Reading the interface between a minibinder and a Blastopirellula protein

The target, a carboxypeptidase regulatory-like domain-containing protein from Blastopirellula: MKRSLPYYLSTLLLLTGCSSYASQIETIAVQGIVQMEGKPVENVEVAFLSEDLPMAFGITDAEGKYELATRRYGKGASPGDYTAKIYMTDKTAIGGTGRKVRIPKVYSEKGVAAVTVDADSGSQFDFDLVSKPPRKPKDWNEQEGEQ

The starting binder, 94 residues long: DEIYRLMDELMGGRLSPDFPELFRNMMRNMGPEMRREMVRLLRQARQLPPEVFQEIFDDFLRDMRRAGPGAGEATRVSILRFMSELRQALKALQ

Structure prediction before any mutation:
């Protein structure tokens, strides 16, 4: 039985796809600060989610600072549109205090903001969370942490 | 369970001894829609070179172990990251 050309093409793609797909995605450095009502939040995961782009993520430090990385592609996130979400960990606390803080579930379920990663307009995204976010979706985006 | 069967198949029957515990934690943190999407991705992942899937899966298990059994939100991040990495690997085959 002769080998088909489609099999050769599939085999060649498999041999190169593992390395090639990682090298073909550019990223832009993305960083920011997460606060809860003006105080830094330590040890939360910040995730930028897209249906079409690779997920980027970071974890906040004691000053609430995070830097995103896209696993296998490097620091930052690919340019495009994302939903930013904030996820608690078992170590989530007000920065530098050890005092645990509750992050409202809406920030992980619906997200904190729609964001666009773009070399020209933005690589810095700060999120100021509130302990009692609005229940209606259009009111929670980019709000100050007054409530 | 179809997700367990697919993961076992894709790993060639070489699942780690702690996988049953990790699997229970994973499933506890997935709703019906996410479970359907996971099945879809795992079925498509049969197209991947085994070493590509295994690398992505090993990273996923490492994330799950780091999250721990009581950290549901960190577990959901790990699941979403795994699904995103599968999508990107499958996209690269196209």
């Amino acid at each position: 039985m002769k080998r088909s050309l489609p099999y050769y093409l599939s085999t060649l793609l498999l041999l190169t796809g593992c390395s090639s797909y990682a090298s073909q995605i550019e990223t832009i450095a993305v960083q920011g600060i997460v606060q809860m009502e003006g105080k830094p939040v330590e040890n939360v995961e910040v995730a930028f989610l897209s249906e079409d782009l690779p997920m980027a993520f970071g974890i906040t430090d004691a000053e609430g600072k995070y830097e995103l990385a896209t696993r296998r592609y490097g620091k930052g996130a690919s340019p495009g549109d994302y939903t930013a979400k904030i996820y608690m960990t078992d170590k989530t606390a007000i920065g530098g205090t050890g005092r645990k803080v509750r992050i409202p579930k809406v920030y992980s379920e619906k997200g904190v903001a729609a964001v666009t990663v773009d070399a020209d307009s933005g690589s810095q995204f700060d999120f100021d969370l509130v302990s009692k976010p609005p229940r209606k979706p259009k009111d929670w985006n980019e709000q100050e942490g007054e409530q | 369970d179809e997700i367990y069967r697919l993961m076992d198949e894709l790993m060639g029957g070489r699942l780690s001894p702690d996988f049953p515990e990790l699997f229970r934690n994973m499933m506890r943190n997935m709703g019906p829609e996410m479970r359907r999407e996971m099945v879809r991705l795992l079925r498509q992942a049969r197209q991947l070179p085994p070493e590509v899937f295994q690398e992505i899966f090993d990273d996923f298990l490492r994330d799950m172990r780091r999250a721990g059994p009581g950290a549901g939100e960190a577990t959901r991040v790990s699941i979403l990251r795994f699904m995103s990495e599968l999508r990107q690997a499958l996209k690269a085959l196209q």

The site combined a strand surface (Glu45, Phe57, Tyr87) with loops bearing Asp52, Pro54, Met55, Arg71 and Arg72. The binder's fifth helix lay across it, while its fourth helix offered acidic side chains to the arginines. All structures and binding outcomes here were predicted by computer, not measured. Each mutant was compared with the incumbent, the best design up to that point.

The first mutant had asparagine in place of the binder's Ala71, a loop residue with no steady target contact. With this change, the binder plausibly bound worse, according to the prediction. The asparagine only grazed the target's Met88 and Asp90, and the pose shifted, perhaps to a less favorable fit.

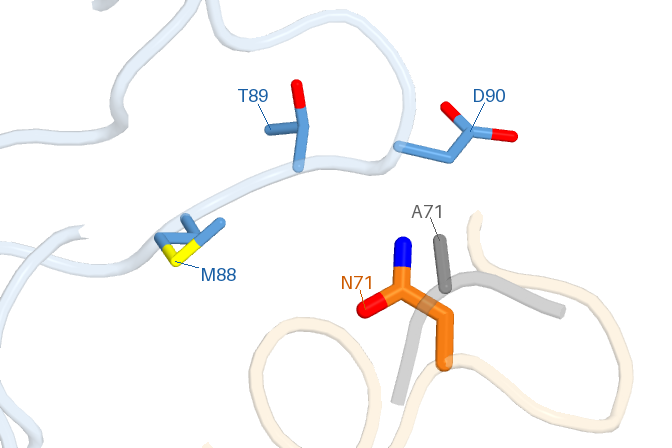
Asparagine in place of Ala71 near target Met88, Thr89 and Asp90, with the old side chain gray, the new one orange and the target's residues blue. Only one of the repeated predictions is pictured each time, with dashes for its possible hydrogen bonds; the text counts only contacts that most of the models share.

Next came asparagine in place of Glu85, which formed salt bridges from the fifth helix to the target's Arg71 and Arg72. Predicted binding was far worse than the incumbent's. No reliable pose emerged. A shorter, neutral amide presumably could not replace a carboxylate facing these positive charges.

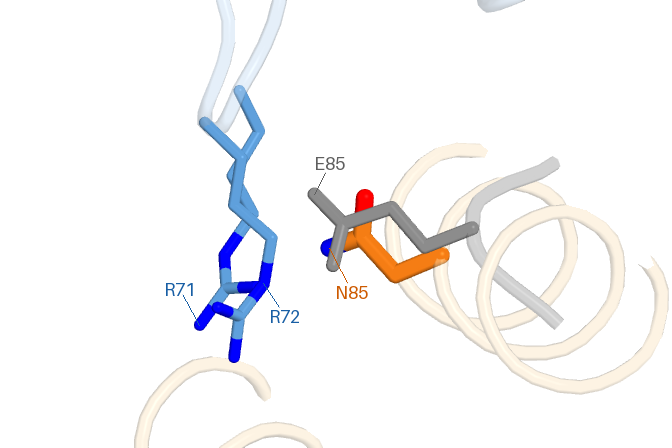
Asparagine in place of Glu85, with target Arg71 and Arg72.

Another mutant had valine in place of Glu73, in the same helix, which rested on the target's Tyr87 and hydrogen-bonded to Ser108 and the Met88 backbone. I'd call it a heavy loser in predicted binding. The complex could not be modelled confidently, probably because valine is short and its side chain makes no hydrogen bonds.

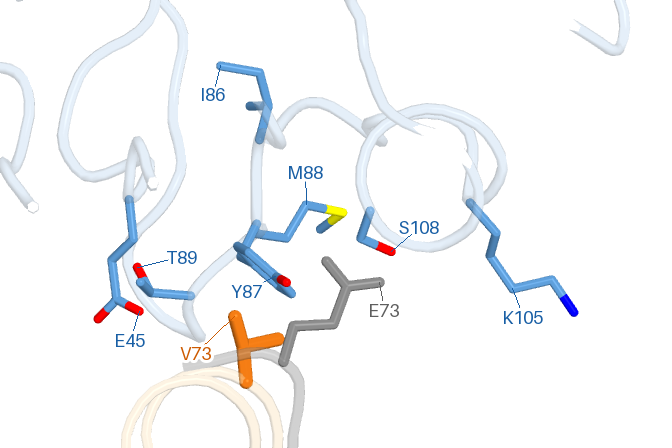
Valine in place of Glu73, with target residues including Tyr87, Met88 and Ser108.

Leucine went in place of the binder's Val52, a fourth-helix residue lacking steady contact with the target. This left predicted binding about where it was, and the incumbent stayed. Leucine found no steady partner either. Binder Glu73 and Lys91 lost hydrogen bonds to target Ser108 and the Asp52 backbone, respectively, at no evident cost.

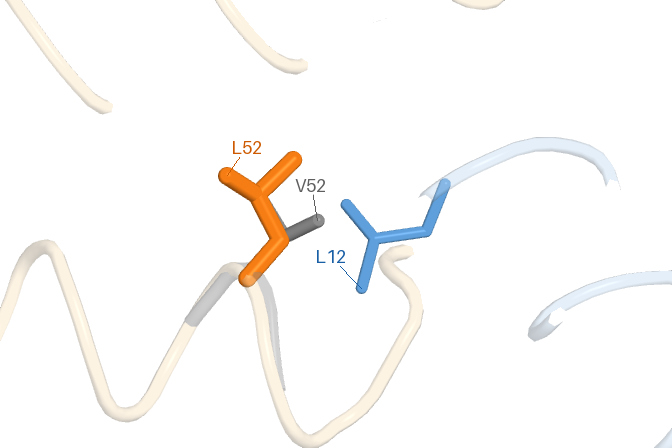
Leucine in place of Val52 near target Leu12, with the old binder laid onto the new pose.

Asparagine was then put in place of Asp63, which made a salt bridge from the fourth helix to the target's Arg71. The computed affinity was severely compromised, and no dependable pose was found. Asparagine nearly matches aspartate in shape, so the missing charge was the likely cause.

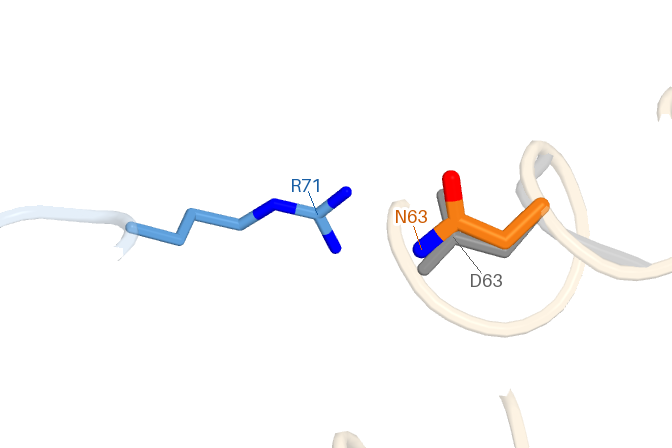
Asparagine in place of Asp63, laid onto the earlier pose beside target Arg71.

Lysine was tried in place of the fifth helix's Gln88, which lay against the target's Pro54 and hydrogen-bonded to the Asp52 backbone. The binder was predicted to bind far worse. Its placement became uncertain; a positive charge may have been unwelcome so near the target's Arg71.

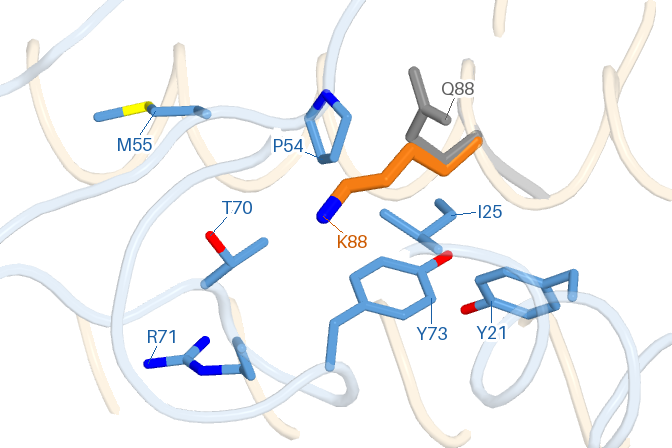
Lysine in place of Gln88, laid onto the earlier pose among target residues including Pro54, Arg71 and Tyr73.

The next mutation put glutamine in place of Ile56, which brushed the target's Tyr21 and Arg72 from the fourth helix. Modelled binding fell far below the incumbent's, with no trustworthy pose. Such faint contacts do not explain the loss, though isoleucine may have supported the binder's own fold.

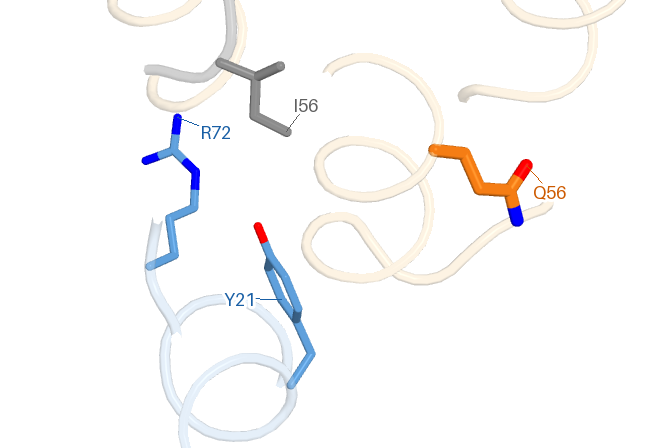
Glutamine in place of Ile56, laid onto the earlier pose near target Tyr21 and Arg72.

Histidine was placed next, in place of Val77, a fifth-helix residue packed against the target's Glu45 and Tyr87. I'd count this as a large predicted loss. The model settled on no convincing complex, suggesting that a polar imidazole ring suited this largely nonpolar patch poorly.

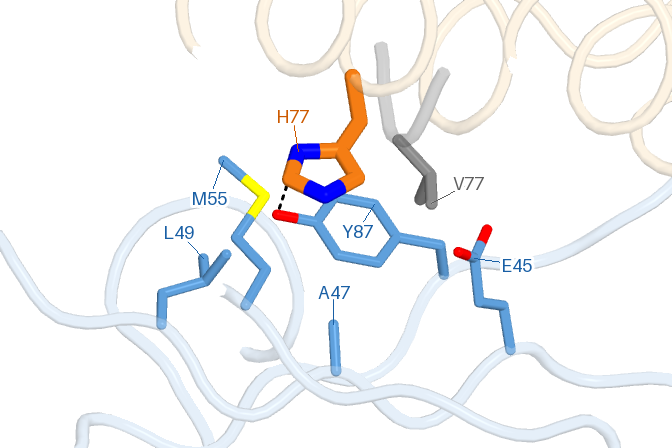
Histidine in place of Val77, with target Glu45, Ala47, Leu49, Met55 and Tyr87.

Then came lysine in place of the neighboring Arg76, which had no steady target contact. The mutation shifted predicted binding favorably, and this mutant became the incumbent. Lysine barely reached the target's Tyr87, but the pose moved: binder Asp59 gained a salt bridge to target Arg71, while binder Glu73 lost its hydrogen bond to the Met88 backbone. The benefit was probably indirect.

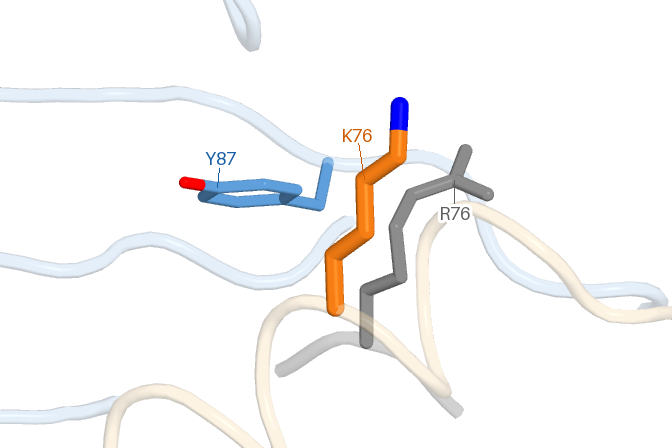
Lysine in place of Arg76, with target Tyr87.

On this background, arginine went in place of Asp63, the salt-bridge partner of the target's Arg71. The expected affinity dropped sharply, and no pose was reliable. Like asparagine, arginine removed the negative charge, and it presumably added repulsion.

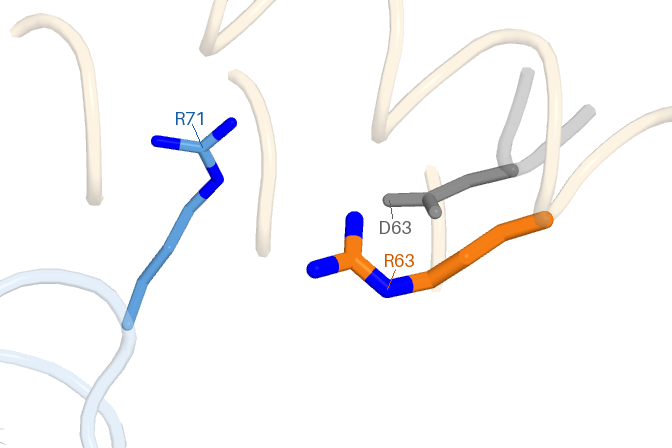
Arginine in place of Asp63, with target Arg71.

Aspartate was introduced in place of Ala92, near the end of the fifth helix, where alanine just touched the target's Cys18. The prediction was that the binder bound better, so the mutation was carried forward. Aspartate packed against target Tyr21 and hydrogen-bonded to Tyr73. In the shifted pose, binder Gln88 also met that tyrosine, binder Glu55 made a backbone hydrogen bond with Arg72, and binder Glu73 traded packing on Met88 for its former hydrogen bond. The new polar anchor may have seated the helix better.

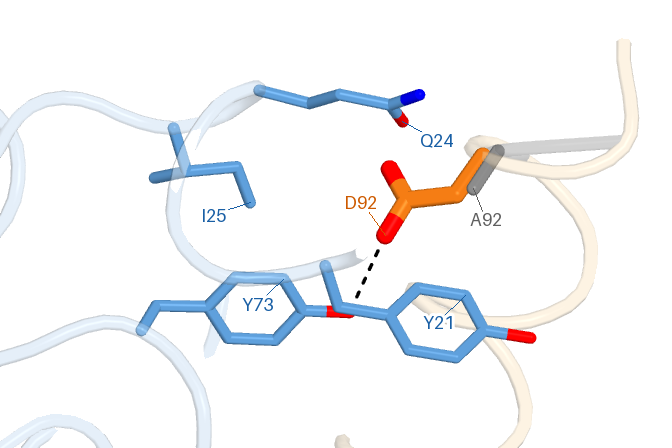
Aspartate in place of Ala92 with target Tyr21, Gln24, Ile25 and Tyr73, the old binder laid onto the new pose.

Asparagine then went in place of the fifth helix's Ser84, which hydrogen-bonded to the backbone of the target's Met55. Predicted binding was worse than the incumbent's. Asparagine bonded to the backbones of target Ser50, Leu53 and Met55, yet the pose moved, and binder Gln88 and Asp92 lost their packing and hydrogen bond, respectively, with target Tyr73. The larger side chain apparently gained local contacts at its neighbors' expense.

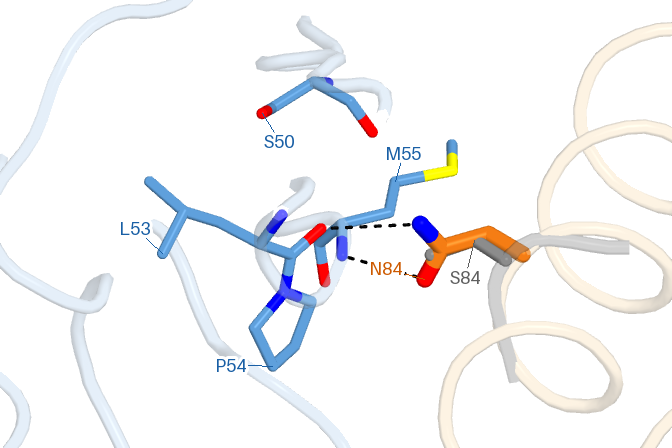
Asparagine in place of Ser84, with target Ser50, Leu53, Pro54 and Met55.

Tyrosine was tested in place of Leu80, a turn earlier, which lightly touched the target's Leu49, Met55 and Tyr87. I'd call it a loser for predicted binding. The ring packed on Leu49, but binder Glu73 lost its hydrogen bond to the Met88 backbone. Tyrosine may have been too bulky here.

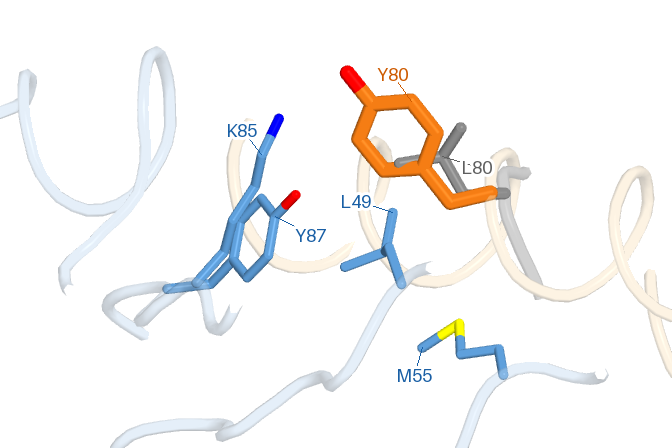
Tyrosine in place of Leu80, with target Leu49, Met55, Lys85 and Tyr87.

Lysine followed, in place of Asp92, which packed on the target's Tyr21 and hydrogen-bonded to Tyr73. It shifted modelled binding unfavorably. Lysine kept the packing but lost the hydrogen bond, probably because it cannot act as an acceptor. The salt bridge from binder Asp59 to target Arg71 also disappeared, although binder Glu55 gained one to Arg72.

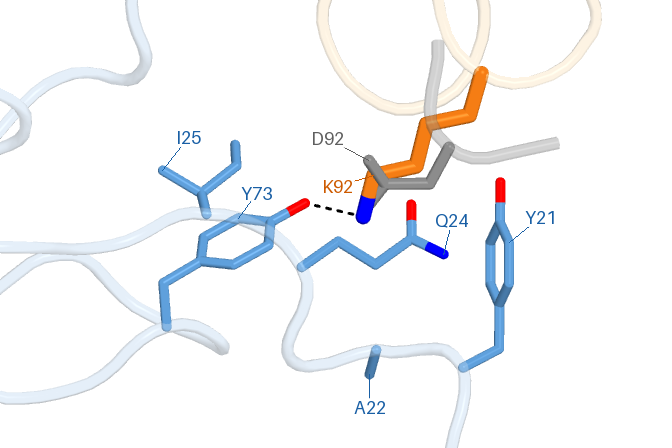
Lysine in place of Asp92, with target Tyr21, Ala22, Gln24, Ile25 and Tyr73.

Phenylalanine was put in place of Val77, which by now rested on the target's Phe57 and Tyr87. The predicted affinity improved, making this mutant the incumbent. The ring kept those partners and also reached target Glu45, Ala47 and Met55, while binder Ser84 gained packing on Met55. Given histidine's result in the earlier background, the patch seemed to reward bulk when it was nonpolar.

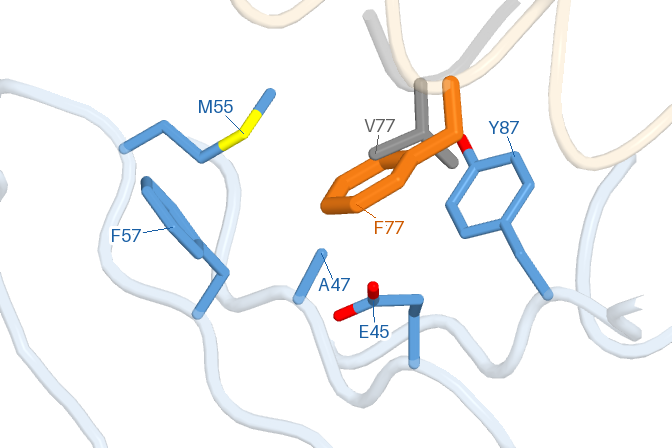
Phenylalanine in place of Val77, with target Glu45, Ala47, Met55, Phe57 and Tyr87.

Serine went in place of Asp92, which both hydrogen-bonded to and packed against the target's Tyr73. With serine, the binder was expected to bind far worse. It lay against target Tyr21 instead, and the pose shifted, parting binder Gln88 from Tyr73 and breaking the salt bridge between binder Asp59 and target Arg71. Like alanine and lysine, serine made no bond to Tyr73, suggesting that the carboxylate mattered.

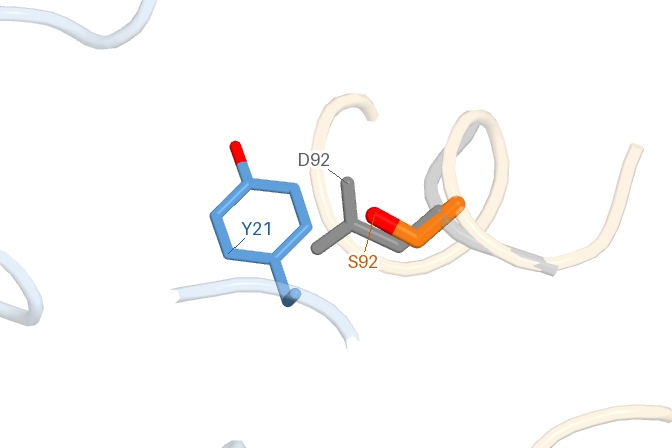
Serine in place of Asp92 near target Tyr21, with the old binder laid onto the new pose.

The best design thus carried lysine in place of Arg76, phenylalanine in place of Val77 and aspartate in place of Ala92. It had a confidently modelled interface and was predicted to bind far better than the starting binder.

Its sequence was: DEIYRLMDELMGGRLSPDFPELFRNMMRNMGPEMRREMVRLLRQARQLPPEVFQEIFDDFLRDMRRAGPGAGEATKFSILRFMSELRQALKDLQ

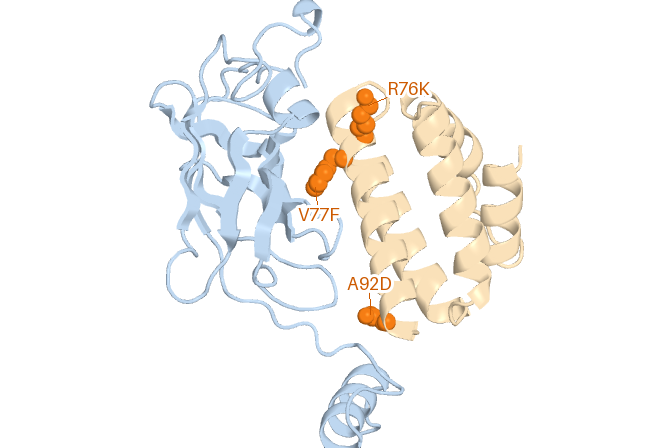
The final complex, with the target pale blue, the binder pale orange and the side chains that differ from the start as orange spheres.

For this target, the predictions favored acids facing Arg71 and Arg72, supplied by the binder's Asp59, Asp63 and Glu85. They favored a nonpolar aromatic ring at binder position 77, covering the patch around target Met55, Phe57 and Tyr87. Toward either end of the fifth helix they favored carboxylates as hydrogen-bond partners: Glu73 for target Met88 and Ser108, and Asp92 for target Tyr73. Within the binder, lysine was preferred to arginine at 76, and Ile56, Ala71, Leu80, Ser84 and Gln88 each fared better than the replacement tried. The changes to avoid were removing the charge at 63, 73, 85 or 92, placing lysine at 88 or histidine at 77, and enlarging 80 or 84, where extra local contact came with losses elsewhere.